Client: The target is a DUF7793 domain-containing protein from Oceanospirillaceae, possibly just one domain of it: MSIRDTDQLPKPITRLGDDGIVYHDLTDLSHLSVDLMRFLYGQRLRLTGKARRPVVMLAQHILTVDFEVQLFASHPQILESTEAVAIVGTSFMLRHLTSMFLSYHAPGYPVALFDEVGEAKEWVLGGVKSSIKPQA

The starting binder is an antibody Fv: VH: EVQLVQSGAEVKKPGSSVKVSCKASGGTSSNYAISWVRQAPGQGLEWMGVINPTNGFTDYAQKFQGRVTITADESTSTAYMELSSLRSEDTAVYYCARQDLYDGIKEPVYWGQGTLVTVSS VL: NFMLTQPHSVSESPGKTVTISCTRSSGDITSPGVQWYQQRPGSAPTTVIYRNTNRPSGVPDRFSGSIDSSSNSASLTISGLKTEDEADYYCQSPDYYGISWVFGGGTKLTVL

A model of the two together, with the target as the first chain:
Amino acid sequence: MSIRDTDQLPKPITRLGDDGIVYHDLTDLSHLSVDLMRFLYGQRLRLTGKARRPVVMLAQHILTVDFEVQLFASHPQILESTEAVAIVGTSFMLRHLTSMFLSYHAPGYPVALFDEVGEAKEWVLGGVKSSIKPQA
Amino acid sequence: EVQLVQSGAEVKKPGSSVKVSCKASGGTSSNYAISWVRQAPGQGLEWMGVINPTNGFTDYAQKFQGRVTITADESTSTAYMELSSLRSEDTAVYYCARQDLYDGIKEPVYWGQGTLVTVSS
Amino acid sequence: NFMLTQPHSVSESPGKTVTISCTRSSGDITSPGVQWYQQRPGSAPTTVIYRNTNRPSGVPDRFSGSIDSSSNSASLTISGLKTEDEADYYCQSPDYYGISWVFGGGTKLTVL
């Protein structure tokens, strides 16, 4: 078994975990652009094809998001490949932007925000039907 | 160490097809991509398409859409590129290039030795 | 689509340092990553830099890669030039989705 340490590599990094979750590691990034979203989608396709997958976004330092990201995230091609998206981040701005997205855009897949990766992982693997709500 | 060995040079007539093989050895990742890149004489490198054999994902450059088909046989660790409706401007060296995607992390690209395809009447 | 622009040729004396630029016409060059390939005459390309700055095993440490985000460009720097470094050098970056590959036009390095 080979173990890899990705802390030295430039972000973003997209990987398929042993748990079947697609992880997008954005931990060095402060802005979520539509170009970045396209890139992350392409990396998912390369790794898993169009199979529907649970997704965890590690977005602890994301402060701003392009307006166009909401439209991209709502596109039917994203629904076709996405089971659910858990966003991991604690910033006030990320919490506010996620809340606005959920209020005004209804993507065809579940989306929730979490403070910790462990909570996000449990939610995307089996907790999606529960009444667990994003933290504000 | 990944090593890629391609099939031998081919001479083809216009209008025919060519299928180039690329056999891999030594890779450690169960998730990887094989790209096909060509180089016309005296020219630069030109990407043609890609396959991920583990999930069947393919994508092709627009220029070759409809003429190129990339396939793989995991049991023999071999990828194939087939280019149809050949023209004289398709004369080039065709390379396969592998990038292991261990846990989605990109590794360096490893190149095959190249396959010369000559299209002449 | 975007383009990657490289100088057509560069030359320098043995022992000196050369820098080859690669400028991306649109979209961020940093996040998708830049690969650098060396192609000696009659040979297949080989990777000398991947993901902007990383050297594969076996590539001498006199090869280095860098990014200048203000000019949206990447550079390959080769110090302590040797005659065996005479080759064509290509930069490459993935497209907007990170799937297809865009190559620069190539730079012929002559070691005088």

Where do they meet?

Consultant: Mainly along the target's helical stretch from Asp35 to Thr48. I mark binder residues HC for heavy chain and LC for light chain, numbered sequentially along each. HC Asn52 and HC Asn55 hydrogen bond to the backbone of target Arg46, while HC Phe57 and LC Ile99 rest against that residue. LC Tyr97 lies against target Arg38 and Tyr41. All structures and outcomes here are computed, not measured.

Client: Could you check whether LC Tyr97 to Phe gives the target a stronger partner than the starting sequence?

Consultant: No, a far weaker one is predicted. LC Tyr97 contacts target Arg38 and Tyr41 and bonds through its backbone to target Gln43, whereas the variant cannot be placed reliably. Phe lacks only the hydroxyl, so that group may matter, though these contacts don't show why.

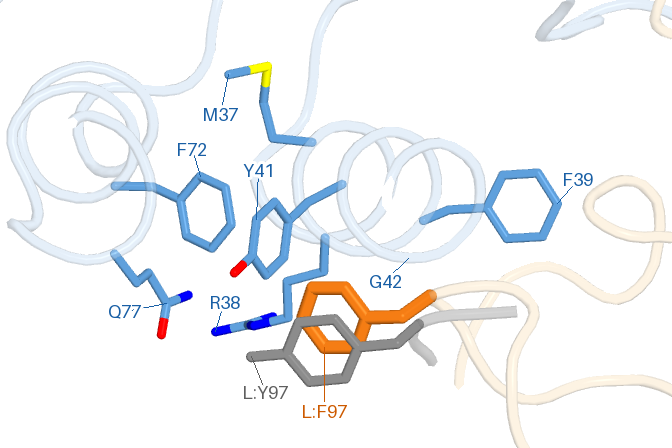
LC Tyr97 to Phe is overlaid on the parent's pose near target Arg38 and Tyr41, with the old side chain gray, the new one orange and target residues blue. In every panel, a dashed line is a polar contact in that particular model; the discussion ignores those that don't recur across predictions.

Client: Is it true that HC Gly104 to Val with LC Pro94 to Glu would leave binding unaffected?

Consultant: No, predicted binding drops sharply. HC Gly104 grazes target Thr14, Arg15, Leu16 and Leu47, and LC Pro94 grazes target Phe39. The variant has no dependable bound structure. Glycine and proline often set loop shape, so either mutation could be responsible.

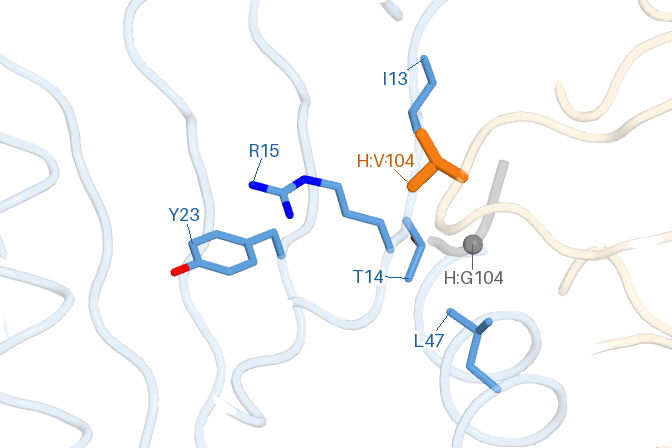
HC Gly104 to Val is overlaid on the parent's pose near target Thr14, Arg15 and Leu47.

Client: Weaker or stronger: HC Asp103 to Glu with LC Tyr97 to Phe?

Consultant: Far weaker, by prediction. Glu keeps the negative charge that HC Asp103 holds near target Asp18, and the new contacts are uncertain. The LC mutation does comparable harm alone, so it could explain the whole loss.

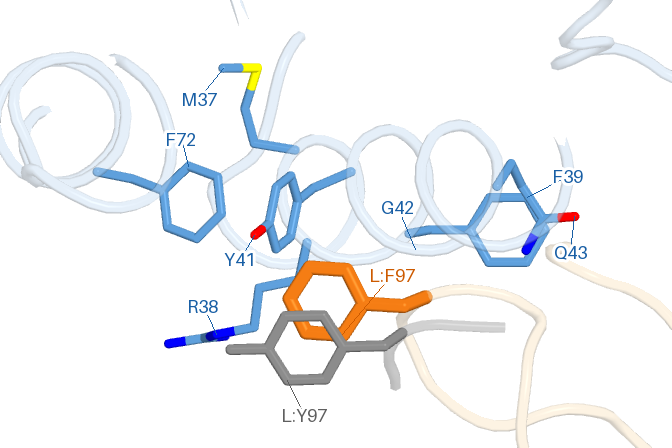
LC Tyr97 to Phe is superimposed on the parent's pose beside target Arg38, Tyr41 and Gln43.

Client: Does HC Asp103 to Thr with LC Asp95 to Ser make a stronger partner?

Consultant: No, a much weaker one is expected. Thr removes the charge near target Asp18, and LC Asp95 only brushes target Phe39, yet no convincing binding arrangement emerges. The old contacts don't explain this.

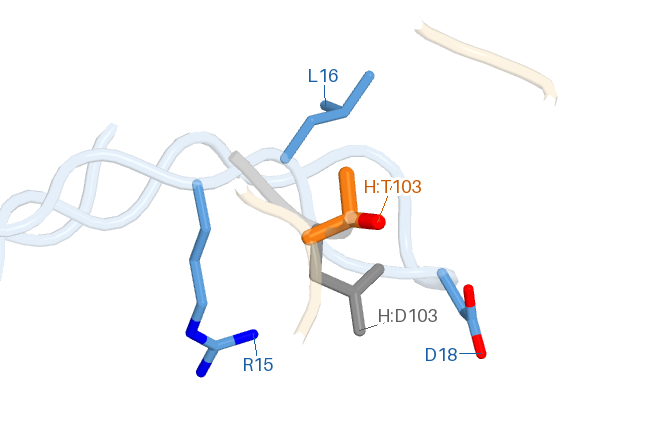
HC Asp103 to Thr appears with target Arg15, Leu16 and Asp18.

Client: Would binding be unaffected by LC Asp95 to Leu with LC Ile99 to Val?

Consultant: No, modelled binding falls steeply, and the binder's placement becomes uncertain. Val may shrink the contact that LC Ile99 makes with target Gly42 and Arg46. Alternatively, LC Asp95 may support its loop, since the previous variant also replaces it. Neither effect is isolated.

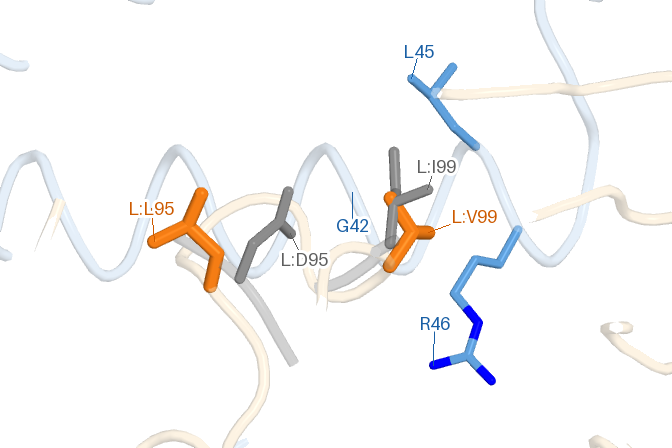
LC Ile99 to Val and LC Asp95 to Leu appear with target Gly42, Leu45 and Arg46.

Client: Weaker or stronger: the binder with HC Lys106 to Glu?

Consultant: Stronger, in the prediction. Lys puts a positive charge near target Arg46, which is also positive. Glu makes no consistent contact in this variant, so relief of repulsion is the likely reason. This becomes the parent sequence.

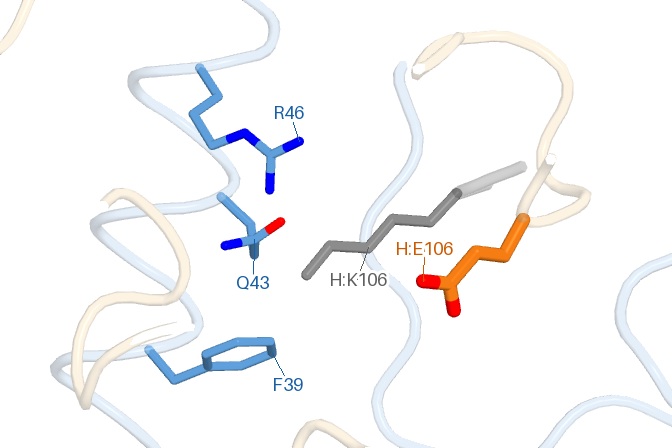
HC Lys106 to Glu is shown with target Phe39, Gln43 and Arg46.

Client: Could you check whether HC Ile105 to Phe makes a stronger partner than that parent sequence?

Consultant: No, an equivalent one is predicted. Here Ile lightly touches target Arg4, Thr6 and Leu9, while Phe skims only Leu9, and HC Gln99 gains a hydrogen bond to target Arg46. The ring seems to find no extra surface to cover. Ile stays.

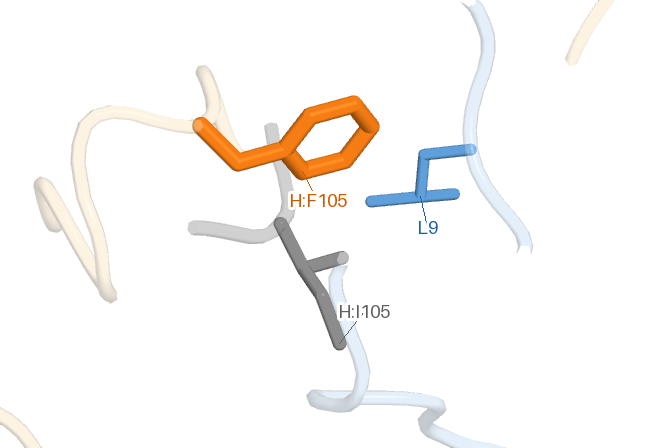
HC Ile105 to Phe is shown near target Leu9, with the parent overlaid on the variant's pose.

Client: Is it true that HC Tyr102 to Val with LC Ser31 to Leu leaves binding unchanged?

Consultant: No, computed binding rises. Neither old residue holds a steady contact in the parent sequence. LC Leu31 now nestles against target Pro12, Leu36 and Phe39, a hydrophobic patch suited to a nonpolar side chain. HC Val102 grazes target Met1, which HC Asp103 now leans on. Leu looks the likelier contributor, but the mutations come together, and both carry forward.

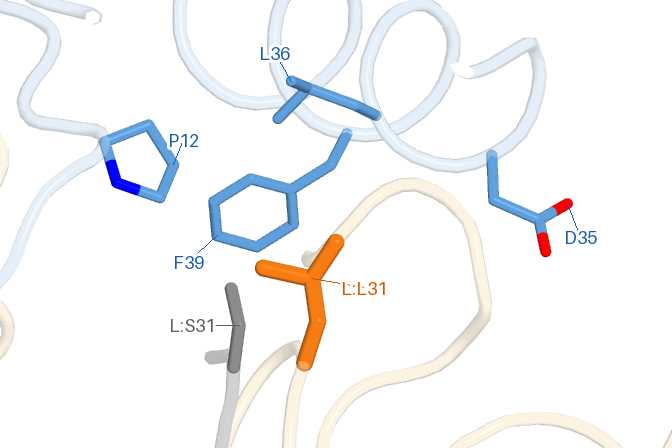
LC Ser31 to Leu is shown with target Pro12, Leu36 and Phe39.

Client: Weaker or stronger: HC Glu106 to Gln?

Consultant: Neither, as modelled. In the current parent sequence, Glu forms a salt bridge with target Arg46. Gln loses it, and HC Asp103 loses its packing with target Met1. That a neutral residue does about as well suggests the earlier gain comes mostly from removing Lys. Glu stays.

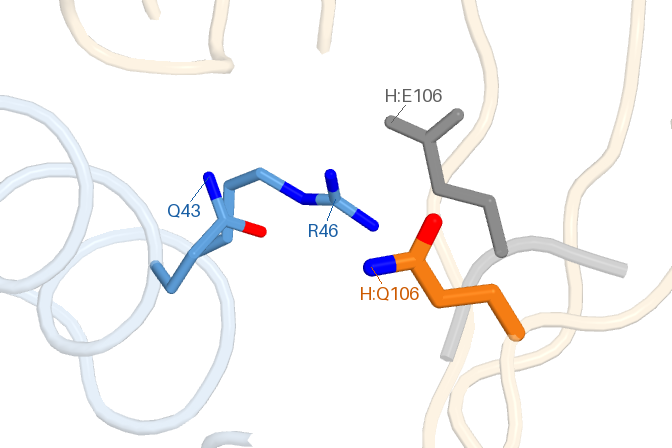
HC Glu106 to Gln appears beside target Gln43 and Arg46.

Client: Does LC Tyr96 to Phe give the target a stronger partner?

Consultant: No, predicted binding is about equal. Both rings skim target Arg38 and Phe39. A faint contact with target Asp35 goes, as does the packing between HC Asp103 and target Met1. This hydroxyl appears dispensable, unlike its neighbour's on LC Tyr97. The parent sequence stands.

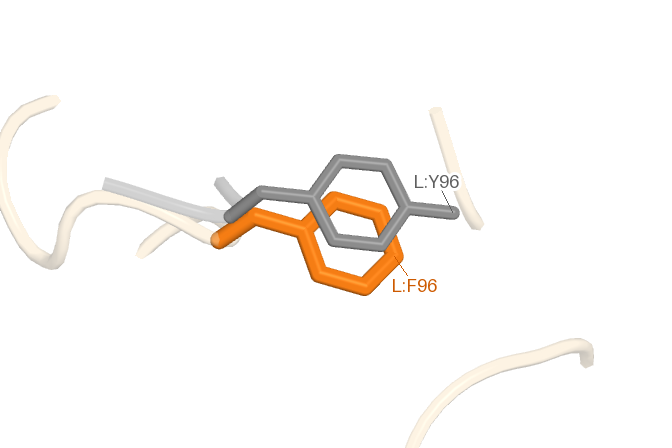
LC Tyr96 to Phe is shown with no target residue close enough to draw.

Client: Would HC Ala33 to Glu leave binding unaffected?

Consultant: No, binding is expected to rise. Ala makes no lasting contact, whereas the longer Glu lies along target Arg46 and forms a salt bridge with it. HC Phe57 also reaches target Gly49. These gains apparently outweigh the lost packing of HC Leu101 with target Leu47 and LC Pro32 with target Phe39, and a lost bond from the LC Gly98 backbone to target Arg46. The mutation joins the parent sequence.

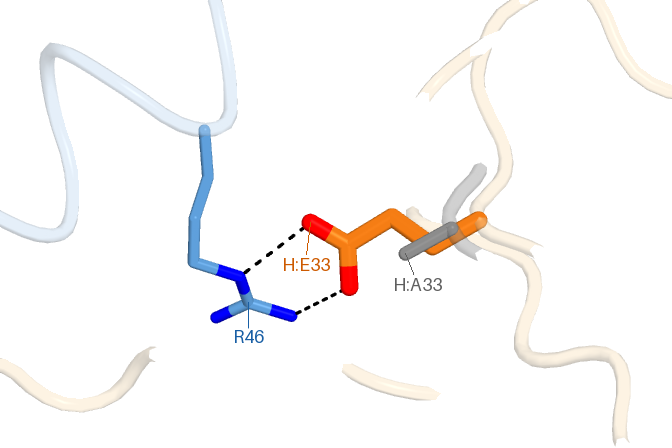
HC Ala33 to Glu is shown with target Arg46.

Client: Weaker or stronger: HC Asn52 to Asp with HC Gly104 to Val?

Consultant: Far weaker, by prediction. HC Asp52 loses the hydrogen bond to the target Arg46 backbone, plausibly because Asp lacks the donor group of Asn. HC Gly104 skims target Ile13 to Arg15, while Val presses on target Gln43 and Leu47, perhaps shifting the loop. LC Tyr96 gains contact with target Arg38, but HC Glu33 loses its packing with target Arg46, and HC Asn55 lets go of target Leu47 and Thr48. Either mutation could be to blame.

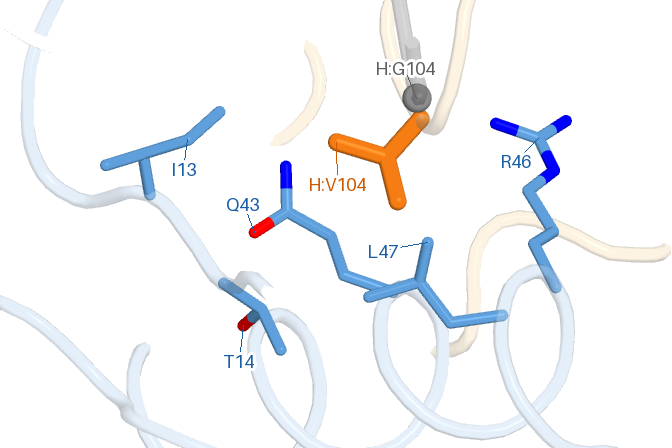
HC Gly104 to Val is shown near target Gln43 and Leu47, with the parent overlaid on the variant's pose.

Client: Could you check whether HC Phe57 to Trp makes a stronger partner?

Consultant: No, a weaker one is predicted. Phe covers target Leu45, Arg46 and Gly49. Trp keeps only Leu45 and Gly49, and the LC Gly98 backbone loses its bond to target Gln43. The larger ring probably fits this end of the helix less well.

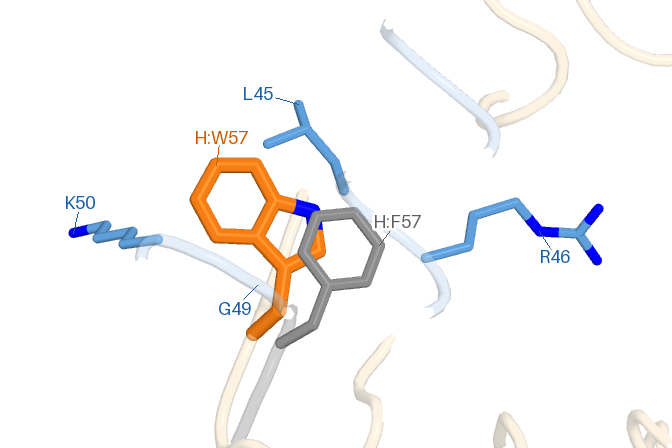
HC Phe57 to Trp appears with target Leu45, Arg46 and Gly49.

Client: Is it true that HC Leu101 to Tyr with HC Asp103 to Glu would leave binding unaffected?

Consultant: No, computed binding drops. HC Leu101 brushes target Arg46 and Leu47, while Tyr settles against Arg46. Either acid at HC 103 just grazes target Ile13 and Arg15. LC Pro32 gains packing with target Phe39, and LC Tyr97 with target Gly42. However, HC Asn55 and HC Phe57 lose target Thr48 and Gly49 respectively, and HC Glu106 loses its salt bridge. Tyr may crowd the arginine's partners, though its effect isn't isolated.

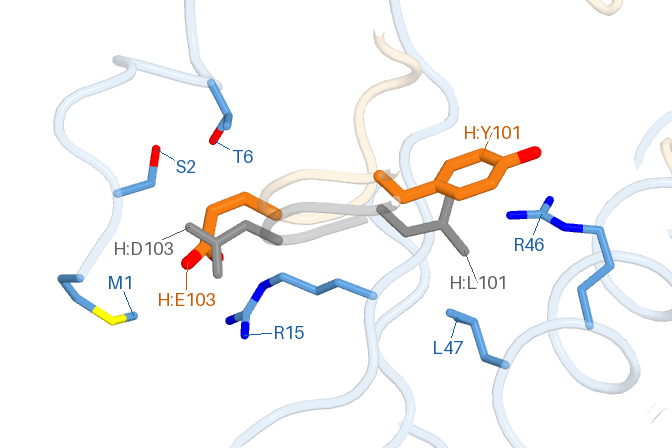
HC Leu101 to Tyr and HC Asp103 to Glu appear with target Arg15, Arg46 and Leu47.

Client: Which variant is best overall?

Consultant: The one combining HC Ala33 to Glu, HC Tyr102 to Val, HC Lys106 to Glu and LC Ser31 to Leu. It has a confidently modelled interface and is predicted to bind far better than the start: VH: EVQLVQSGAEVKKPGSSVKVSCKASGGTSSNYEISWVRQAPGQGLEWMGVINPTNGFTDYAQKFQGRVTITADESTSTAYMELSSLRSEDTAVYYCARQDLVDGIEEPVYWGQGTLVTVSS VL: NFMLTQPHSVSESPGKTVTISCTRSSGDITLPGVQWYQQRPGSAPTTVIYRNTNRPSGVPDRFSGSIDSSSNSASLTISGLKTEDEADYYCQSPDYYGISWVFGGGTKLTVL

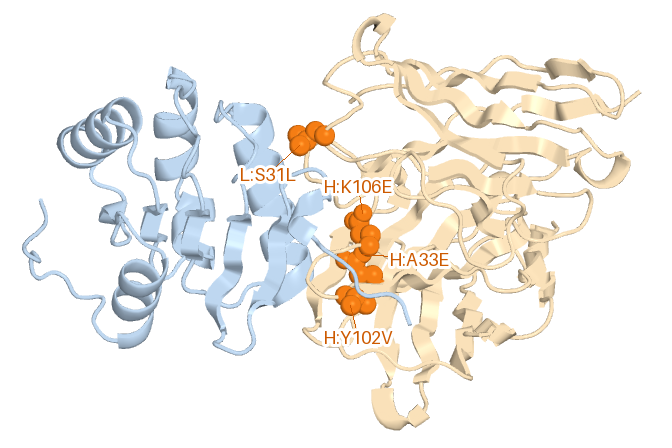
The final complex shows the target in pale blue and the binder in pale orange, with side chains that differ from the start as orange spheres.

Client: What does this target want from a binder?

Consultant: The predictions favor building around target Arg46, with Glu at HC 33 for a salt bridge, an acidic or neutral polar residue at HC 106, Asn at HC 52 and HC 55 for bonds to the target backbone, and HC Phe57 and LC Ile99 for packing. They favor Tyr at LC 97 and probably a hydrophobic residue at LC 31. In the best variant, HC Ile105 also covers target Arg4, Thr6, Leu9 and Ile13, and HC Glu107 pairs with target Arg4.

They disfavor Lys at HC 106, Trp at HC 57 and Phe at LC 97. Replacing HC Asn52, HC Leu101, HC Asp103, HC Gly104, LC Pro94, LC Asp95 or LC Ile99 also looks risky, though that evidence comes only from paired mutations.